# A nanobody against exodeoxyribonuclease VIII, round by round

The target is exodeoxyribonuclease VIII from Sphingobacterium, possibly a single domain of it, and the binder is a nanobody. All structures here are computer models, and all binding effects are predicted from them rather than measured.

Target sequence: MERLFTDVMIDIETLDTTPTSVILSIGAVPFNIGDGQAGQEYSSKCNVSMQVRDGHTIGMETLKWWIEQDAGVLSNSLSGGEWVRRSVENLNDFISEKCVDEVRLWSNSPSFDLVILKNALNNPWPFPFWRERDVRTFVAIRSEIAKEFARKATHDPVDDCLRQIDMVCAVYWDLNGISI

Starting nanobody: EVQLVESGGGLVQAGDSLRLSCTASGRSPNTFIRAWFRQAPGKEREFVSVIITFNGKTDYADSVRGRFSISADSAKNTVYLQMNSLKPEDTAVYYCAVIGLNAPYRFRSEDGAAHWGQGTQVTVSS

Predicted structure:
Amino acid sequence: MERLFTDVMIDIETLDTTPTSVILSIGAVPFNIGDGQAGQEYSSKCNVSMQVRDGHTIGMETLKWWIEQDAGVLSNSLSGGEWVRRSVENLNDFISEKCVDEVRLWSNSPSFDLVILKNALNNPWPFPFWRERDVRTFVAIRSEIAKEFARKATHDPVDDCLRQIDMVCAVYWDLNGISI
Amino acid sequence: EVQLVESGGGLVQAGDSLRLSCTASGRSPNTFIRAWFRQAPGKEREFVSVIITFNGKTDYADSVRGRFSISADSAKNTVYLQMNSLKPEDTAVYYCAVIGLNAPYRFRSEDGAAHWGQGTQVTVSS
């Protein structure tokens, strides 16, 4: 049986900024904060039309932002994809399979990513709230380090997870006093 | 998985300079501790230099200190080894490496490296 991970980084792409937001995509990467190892990712593209039909929201300011970034990428994101409830169920199964029971769920930030994911799930959220970790709050302890990992927004939530793992691990490593 | 590609090796004369490059690509996180090692024929792979890319801290083997300089370009995910005042003793295959976060105190040993490049030959003739 493969080693279980202690942490998971979660990132989503959305068309709004409220709990009812349409989700475009979900990425998650399990990792061990202590040694920086990361596992195979979870990735899912979510069906926009089914979400809108179910009453999920699109924010005009968010939509304008996407068009300004790359209208072609947005257009591709709007077609196809998985039923969002299935995508979130599969995410939670993935976490339970790859991670320890005491897993820490990281995102930037849970008040955005996890709230939206919880709202998209018809069943109770299976993870205790005290396991949630906020990338934004944690890396602020060493904001000068976090700045070295700042990048343009990407359209791939797995790439954003990897960048956030870099930031968290670098700050953690620095806080533990390890230097060359 | 991360892939490391070295370039810039070649044949030069003693006293010349040469600059090696190492570009990291792929989807592996935590590649911010970067190092150069070298291996002469019949010898063990030995430490040359290390850099922490996000803060610019560096270290060098005594045999190259003052002659070699390591630097990084984070936008290109590339590290460089500027080798000045080259000597025949610098002849080796030069490897770049990523040092694992669980082994930062072992950056002078090949045991600390999580990922290796394929190497680039540097030959310094008299």

Residues are numbered sequentially along each chain, not by an antibody scheme.

The starting design uses all three binding loops. CDR1 lies along the target helix that includes Leu162, Ala170 and Trp173. CDR2 meets the helix carrying Phe149 and, with CDR3, the target's tail around Ile180. CDR3 also reaches the target loop containing Asp35.

Each round alters the parent sequence, the best nanobody so far, and is compared with it.

## Round 1

Q: With valine in place of Ile52, is predicted binding tighter, looser or the same?

A: Much looser, so the parent stays. In CDR2, Ile52 rests against the target's Ile180, while the valine variant cannot be placed reliably. Losing a methyl group might loosen this hydrophobic contact, but that hardly explains so large a drop.

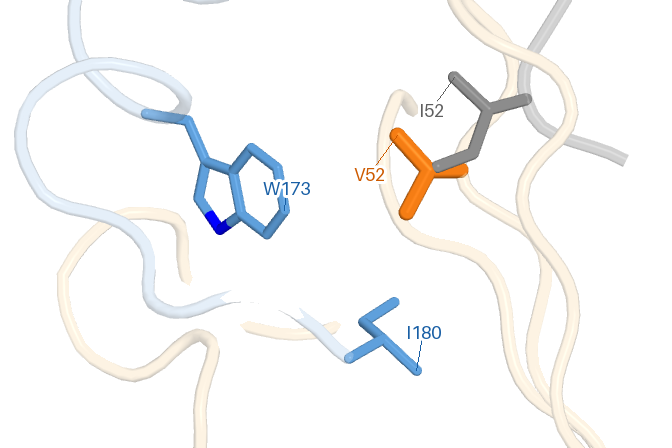
Valine in place of Ile52 near target Trp173 and Ile180, with the old side chain gray, the new one orange and target residues blue. The close-ups each come from a single predicted structure, whose polar contacts are dashed; some don't hold up in repeat predictions, and the text doesn't count them.

## Round 2

Q: If the binder carries proline in place of Asn30 and isoleucine in place of Phe54, does predicted binding strengthen?

A: No, it weakens sharply, and neither substitution is kept. Asn30 in CDR1 hydrogen-bonds to the target's Gly36 backbone and, through its own backbone, to Asp166. Phe54 in CDR2 nestles against target Ile145, Glu148, Phe149 and Ala170. The variant's pose is uncertain. Proline cannot donate hydrogen bonds and isoleucine lacks a broad ring, so either could be responsible.

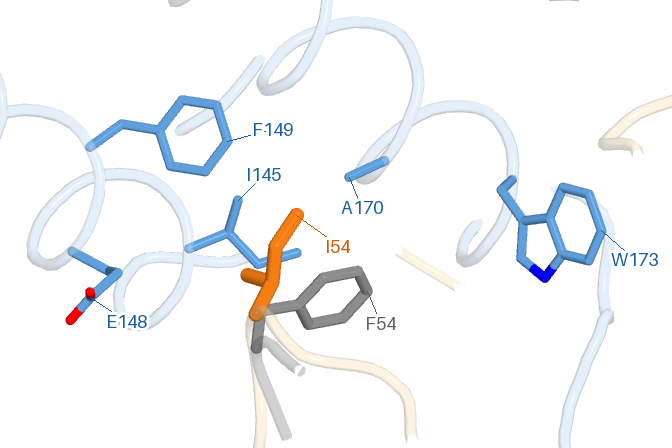
Isoleucine in place of Phe54, with target Ile145, Glu148, Phe149, Ala170 and Trp173.

## Round 3

Q: Suppose we introduce tyrosine in place of Phe32 and alanine in place of Ile33. What happens to predicted binding?

A: It falls steeply, and the parent stands. These CDR1 neighbors cover hydrophobic target surface, Phe32 on Phe149 and Ala170, and Ile33 on Trp173. No dependable pose emerges for the variant. Tyrosine may bury a hydroxyl without a partner, or alanine may leave a gap.

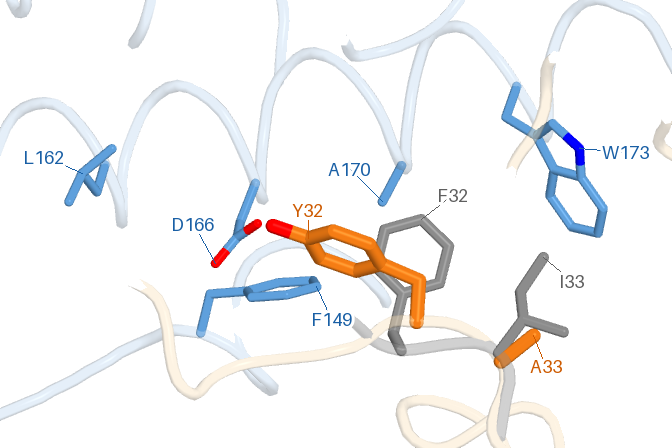
Tyrosine in place of Phe32 and alanine in place of Ile33, laid onto the earlier pose near target Phe149, Ala170 and Trp173.

## Round 4

Q: With tryptophan in place of Phe32 and isoleucine in place of Thr58, is the predicted binder stronger or weaker than its parent?

A: Stronger, and it becomes the parent sequence. Trp32 keeps the contacts with target Phe149 and Ala170 and adds Trp173. Position 58 in CDR2 only grazes target Ile180, before and after, while the binder's Lys57 gains a hydrogen bond to target Ser179. The larger ring plausibly covers more hydrophobic surface, though neither substitution is tested alone.

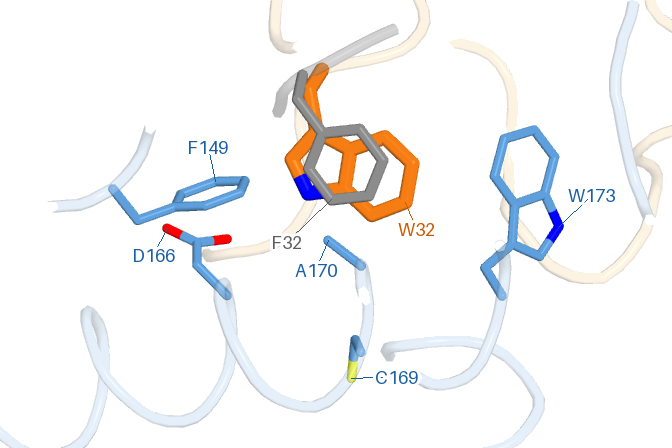
Tryptophan in place of Phe32, with target Phe149, Cys169, Ala170 and Trp173.

## Round 5

Q: What is the predicted verdict on isoleucine in place of Trp32 and arginine in place of Asn102: tighter, looser or the same?

A: Far looser, so both are dropped. Trp32 spans target Phe149, Ala170 and Trp173, and Asn102 in CDR3 leans on target Asp35. Arginine could in principle pair with that aspartate, but the model finds no convincing placement. Isoleucine may be too small to replace the ring, or arginine too bulky for its site.

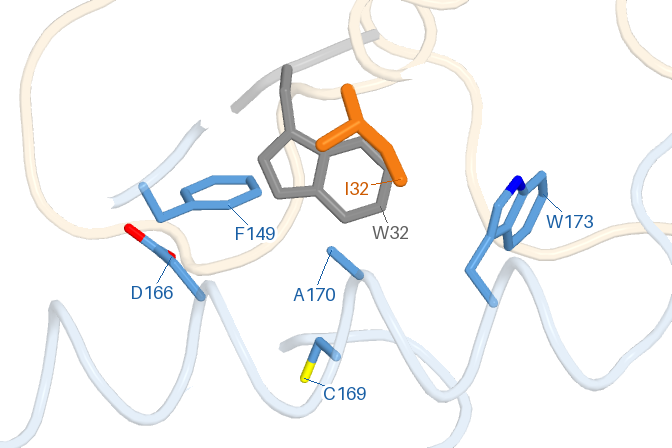
Isoleucine in place of Trp32, with target Phe149, Cys169, Ala170 and Trp173.

## Round 6

Q: If the current parent carries valine in place of Ile52, does predicted binding strengthen?

A: Yes, and this variant becomes the parent. Where isoleucine meets target Ile180, valine meets both Ile180 and Trp173, although the binder's Tyr105 loses contact with target Ile178. The same substitution fares badly in round 1, before Trp32 and Ile58 are present. Those may let the smaller side chain settle differently, but the contacts do not fully explain the reversal.

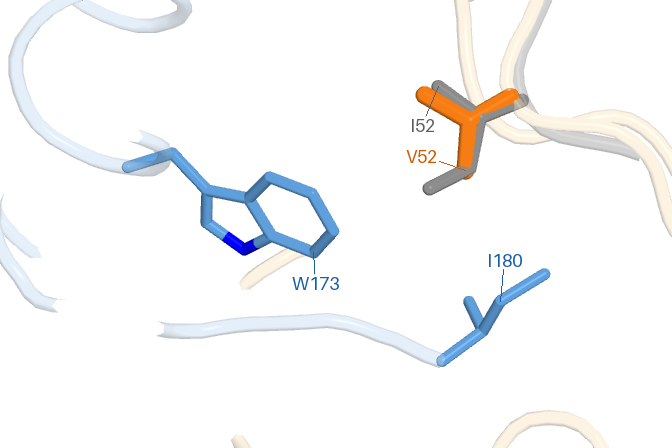
Valine in place of Ile52, with target Trp173 and Ile180.

## Round 7

Q: We introduce glutamine in place of Trp32 and leucine in place of Tyr105. What happens to predicted binding?

A: It decreases greatly, leaving the parent unchanged. Trp32 covers target Phe149, Ala170 and Trp173, whereas Tyr105 in CDR3 just brushes target Ser179. The variant has no trustworthy pose. Polar glutamine seems a poor match for that hydrophobic patch, though leucine may contribute.

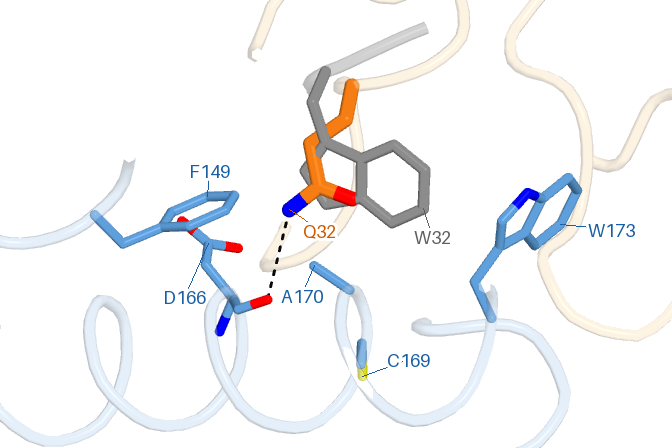
Glutamine in place of Trp32, with target Phe149, Cys169, Ala170 and Trp173.

## Round 8

Q: Is methionine in place of Arg27 expected to give a stronger binder or a weaker one?

A: A much weaker one, which is discarded. Arg27 in CDR1 forms salt bridges with target Asp156 and Asp159 and lies against Val158. With methionine, the model cannot position the binder with confidence. Methionine is long but uncharged, and as this is the only substitution, the lost positive charge is the likely cause.

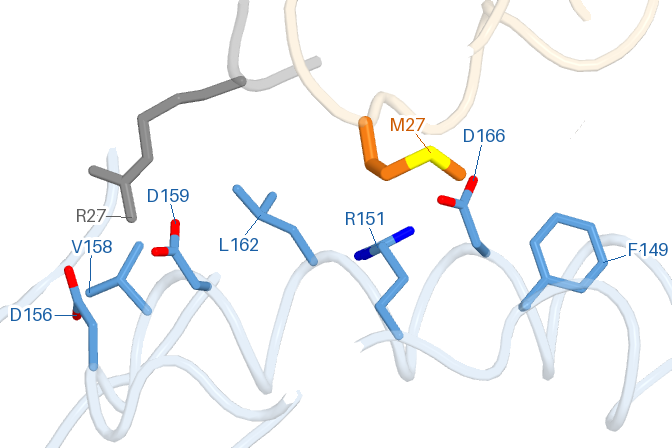
Methionine in place of Arg27, laid onto the earlier pose near target Asp156, Val158 and Asp159.

## Round 9

Q: Tyrosine in place of Pro29 and histidine in place of Thr31: is predicted binding tighter, looser or the same?

A: Much looser, and the parent remains. In CDR1, Pro29 fits against target Ala38, Leu162 and Ile165, but tyrosine loses Ile165. Position 31 skims target Asp166 either way. The binder's Arg27 leaves target Asp156, Val158 and Asp159 for a salt bridge with Glu41. The substitutions appear to reshape the loop, and the new pairing does not seem to compensate.

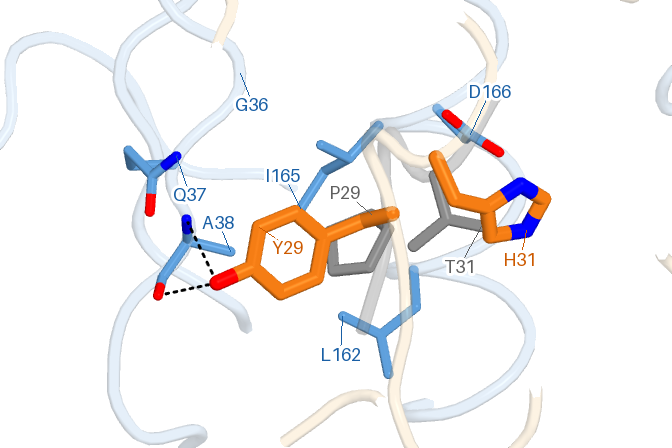
Tyrosine in place of Pro29 and histidine in place of Thr31, with target Ala38, Leu162, Ile165 and Asp166.

## Round 10

Q: Would phenylalanine in place of both Trp32 and Tyr105 strengthen predicted binding?

A: No, it weakens greatly, so neither is kept. Phe32 retains target Phe149 and Ala170 but loses Trp173. Phe105 gives up tyrosine's light contact with target Ser179, and the binder's Lys57 loses its hydrogen bond to that serine. Reduced ring coverage fits round 4, but the missing hydroxyl at 105 could also matter.

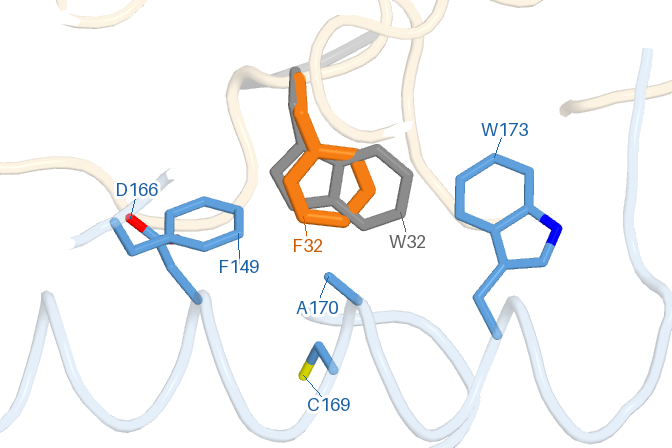
Phenylalanine in place of Trp32, with target Phe149, Ala170 and Trp173.

## Round 11

Q: Suppose we introduce methionine in place of Ile58 and glutamate in place of Leu101. What happens to predicted binding?

A: It drops steeply, and the parent is retained. Ile58 has only marginal contact with target Ile180, while Leu101 in CDR3 sits against target Asp35. The variant's placement is unresolved. Repulsion between glutamate and that aspartate is plausible, though methionine's part is unknown.

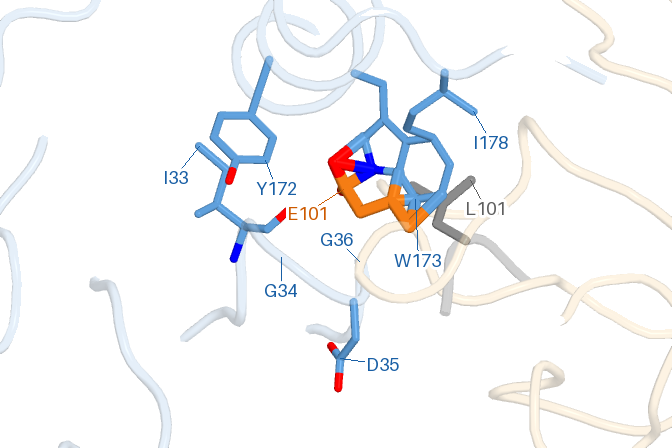
Glutamate in place of Leu101, with target Gly34, Asp35, Gly36 and Trp173.

## Round 12

Q: With asparagine in place of Arg27 and tyrosine in place of Pro29, is the predicted binder stronger or weaker?

A: Far weaker, and it is set aside. The parent has Arg27 paired with target Asp156 and Asp159, and Pro29 tucked against Ala38, Leu162 and Ile165. The variant yields no reliable pose. Lost charge and an altered loop could both hurt, consistent with rounds 8 and 9.

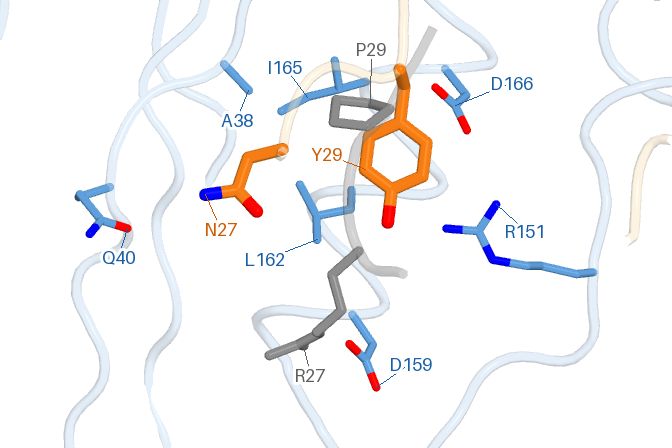
Asparagine in place of Arg27 and tyrosine in place of Pro29, with target Ala38, Asp159, Leu162 and Ile165.

## Round 13

Q: What is the predicted verdict on leucine in place of Phe54 and isoleucine in place of Phe107: tighter, looser or the same?

A: Much looser, so the parent stays. Phe54 now contacts target Ile145, Glu148, Phe149, Ala170 and Trp173, and Phe107 in CDR3 rests on target Ile180. How the variant sits is unclear. Both replacements are hydrophobic, which suggests that ring size or shape matters at one or both sites.

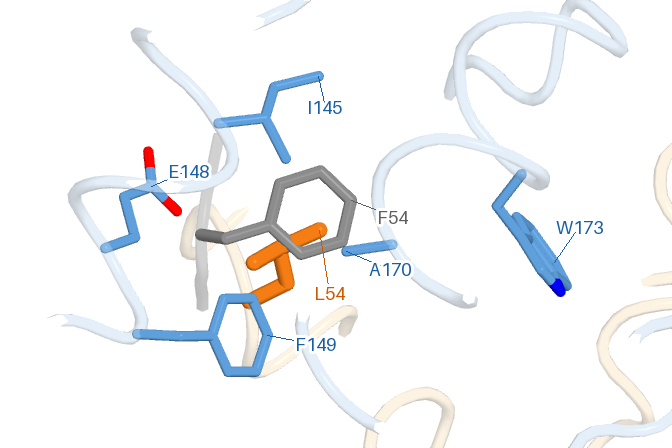
Leucine in place of Phe54, with target Ile145, Glu148, Phe149, Ala170 and Trp173.

## Round 14

Q: If the binder carries tryptophan in place of Leu101 and phenylalanine in place of Tyr105, does predicted binding strengthen?

A: No, it weakens greatly, and both are dropped. Leucine contacts target Asp35, while tryptophan spreads across the target's Ile33 to Gly36, Cys169, Tyr172 and Trp173 and hydrogen-bonds to the Asp35 backbone. As in round 10, both Phe105 and the binder's Lys57 lose their contact with target Ser179. The contacts leave the cause open, but a broader footprint is no guarantee of improvement.

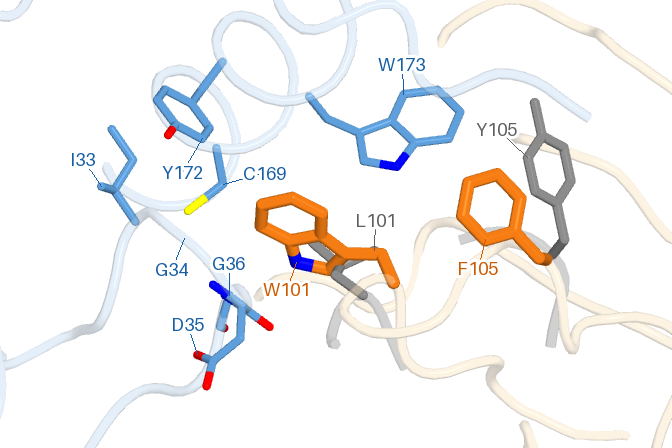
Tryptophan in place of Leu101 and phenylalanine in place of Tyr105, with target Gly34, Asp35, Tyr172 and Trp173.

## Round 15

Q: We introduce proline in place of Tyr105 and lysine in place of Ala114. What happens to predicted binding?

A: It increases, and the variant becomes the parent. Both positions are in CDR3. Pro105 grazes target Ile180 as well as Ser179, and Lys114 brushes target Gly36, where alanine has no steady contact.

Elsewhere, the binder's Trp32 gains target Cys169, Phe107 gains target Trp173, and Leu101 forms a backbone hydrogen bond to Trp173. Lys57 again loses its bond to target Ser179, so that bond seems dispensable. Proline may stiffen the loop favorably, or lysine may suit the acidic surroundings; their effects cannot be separated.

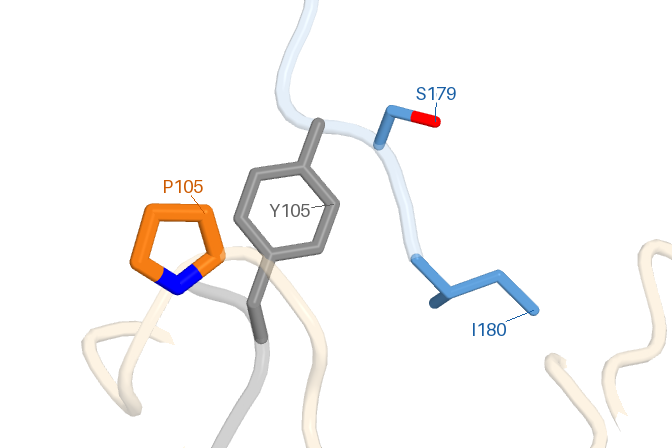
Proline in place of Tyr105, with target Ser179 and Ile180.

## Round 16

Q: With leucine in place of Ile33 and threonine in place of Ile58, is the predicted binder stronger or weaker?

A: Neither; it is about equivalent, and the parent stays. Leu33 only skims target Trp173 and Ile180, whereas isoleucine sits firmly against Trp173. Position 58 still grazes Ile180. The binder's Trp32 loses target Cys169, and Lys57 loses target Ile180. These contacts seem to matter little, and the tolerated return to Thr58 hints that Trp32 drives the gain in round 4.

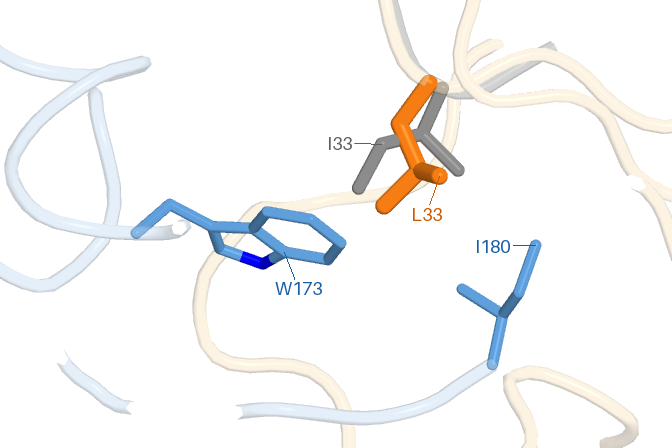
Leucine in place of Ile33, with target Trp173 and Ile180.

## The resulting design

The best design comes from round 15 and carries Trp32, Val52, Ile58, Pro105 and Lys114. It is predicted to bind far better than the starting nanobody, with a confidently modelled interface.

Final sequence: EVQLVESGGGLVQAGDSLRLSCTASGRSPNTWIRAWFRQAPGKEREFVSVIVTFNGKIDYADSVRGRFSISADSAKNTVYLQMNSLKPEDTAVYYCAVIGLNAPPRFRSEDGAKHWGQGTQVTVSS

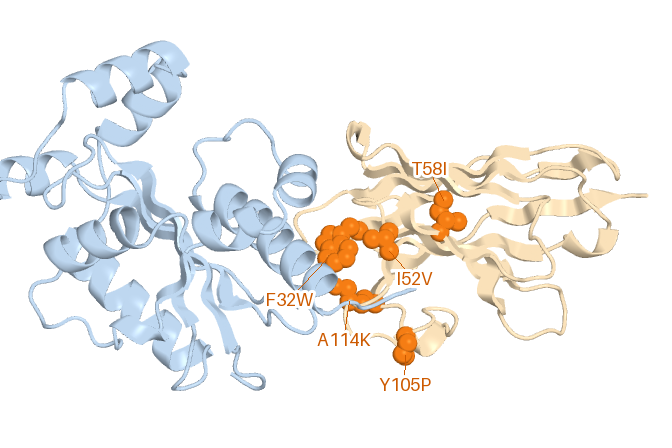
The final complex, with the target pale blue, the binder pale orange and side chains that differ from the start as orange spheres.

## What this target wants

The predictions favor broad coverage of the target's hydrophobic patch around Phe149, Ala170 and Trp173, with tryptophan at binder position 32 and phenylalanine at 54. Hydrophobic side chains at binder positions 33, 50, 52 and 107 extend this over target Trp173 and Ile180, although valine at 52 helps only in the later background.

They also favor a positive charge at binder position 27, facing target Asp156 and Asp159, with compact Pro29 and hydrogen-bonding Asn30 nearby. In CDR3, they favor keeping Leu101 and Asn102 beside target Asp35, and combining Pro105 with Lys114. Binder position 58 appears tolerant of isoleucine or threonine.

The clearest thing to avoid is removing the charge of the binder's Arg27. On evidence from paired substitutions only, the predictions also disfavor smaller or polar side chains at 32, loss of the rings at 54 and 107, tyrosine at 29, proline at 30, glutamate or tryptophan at 101, and phenylalanine at 105.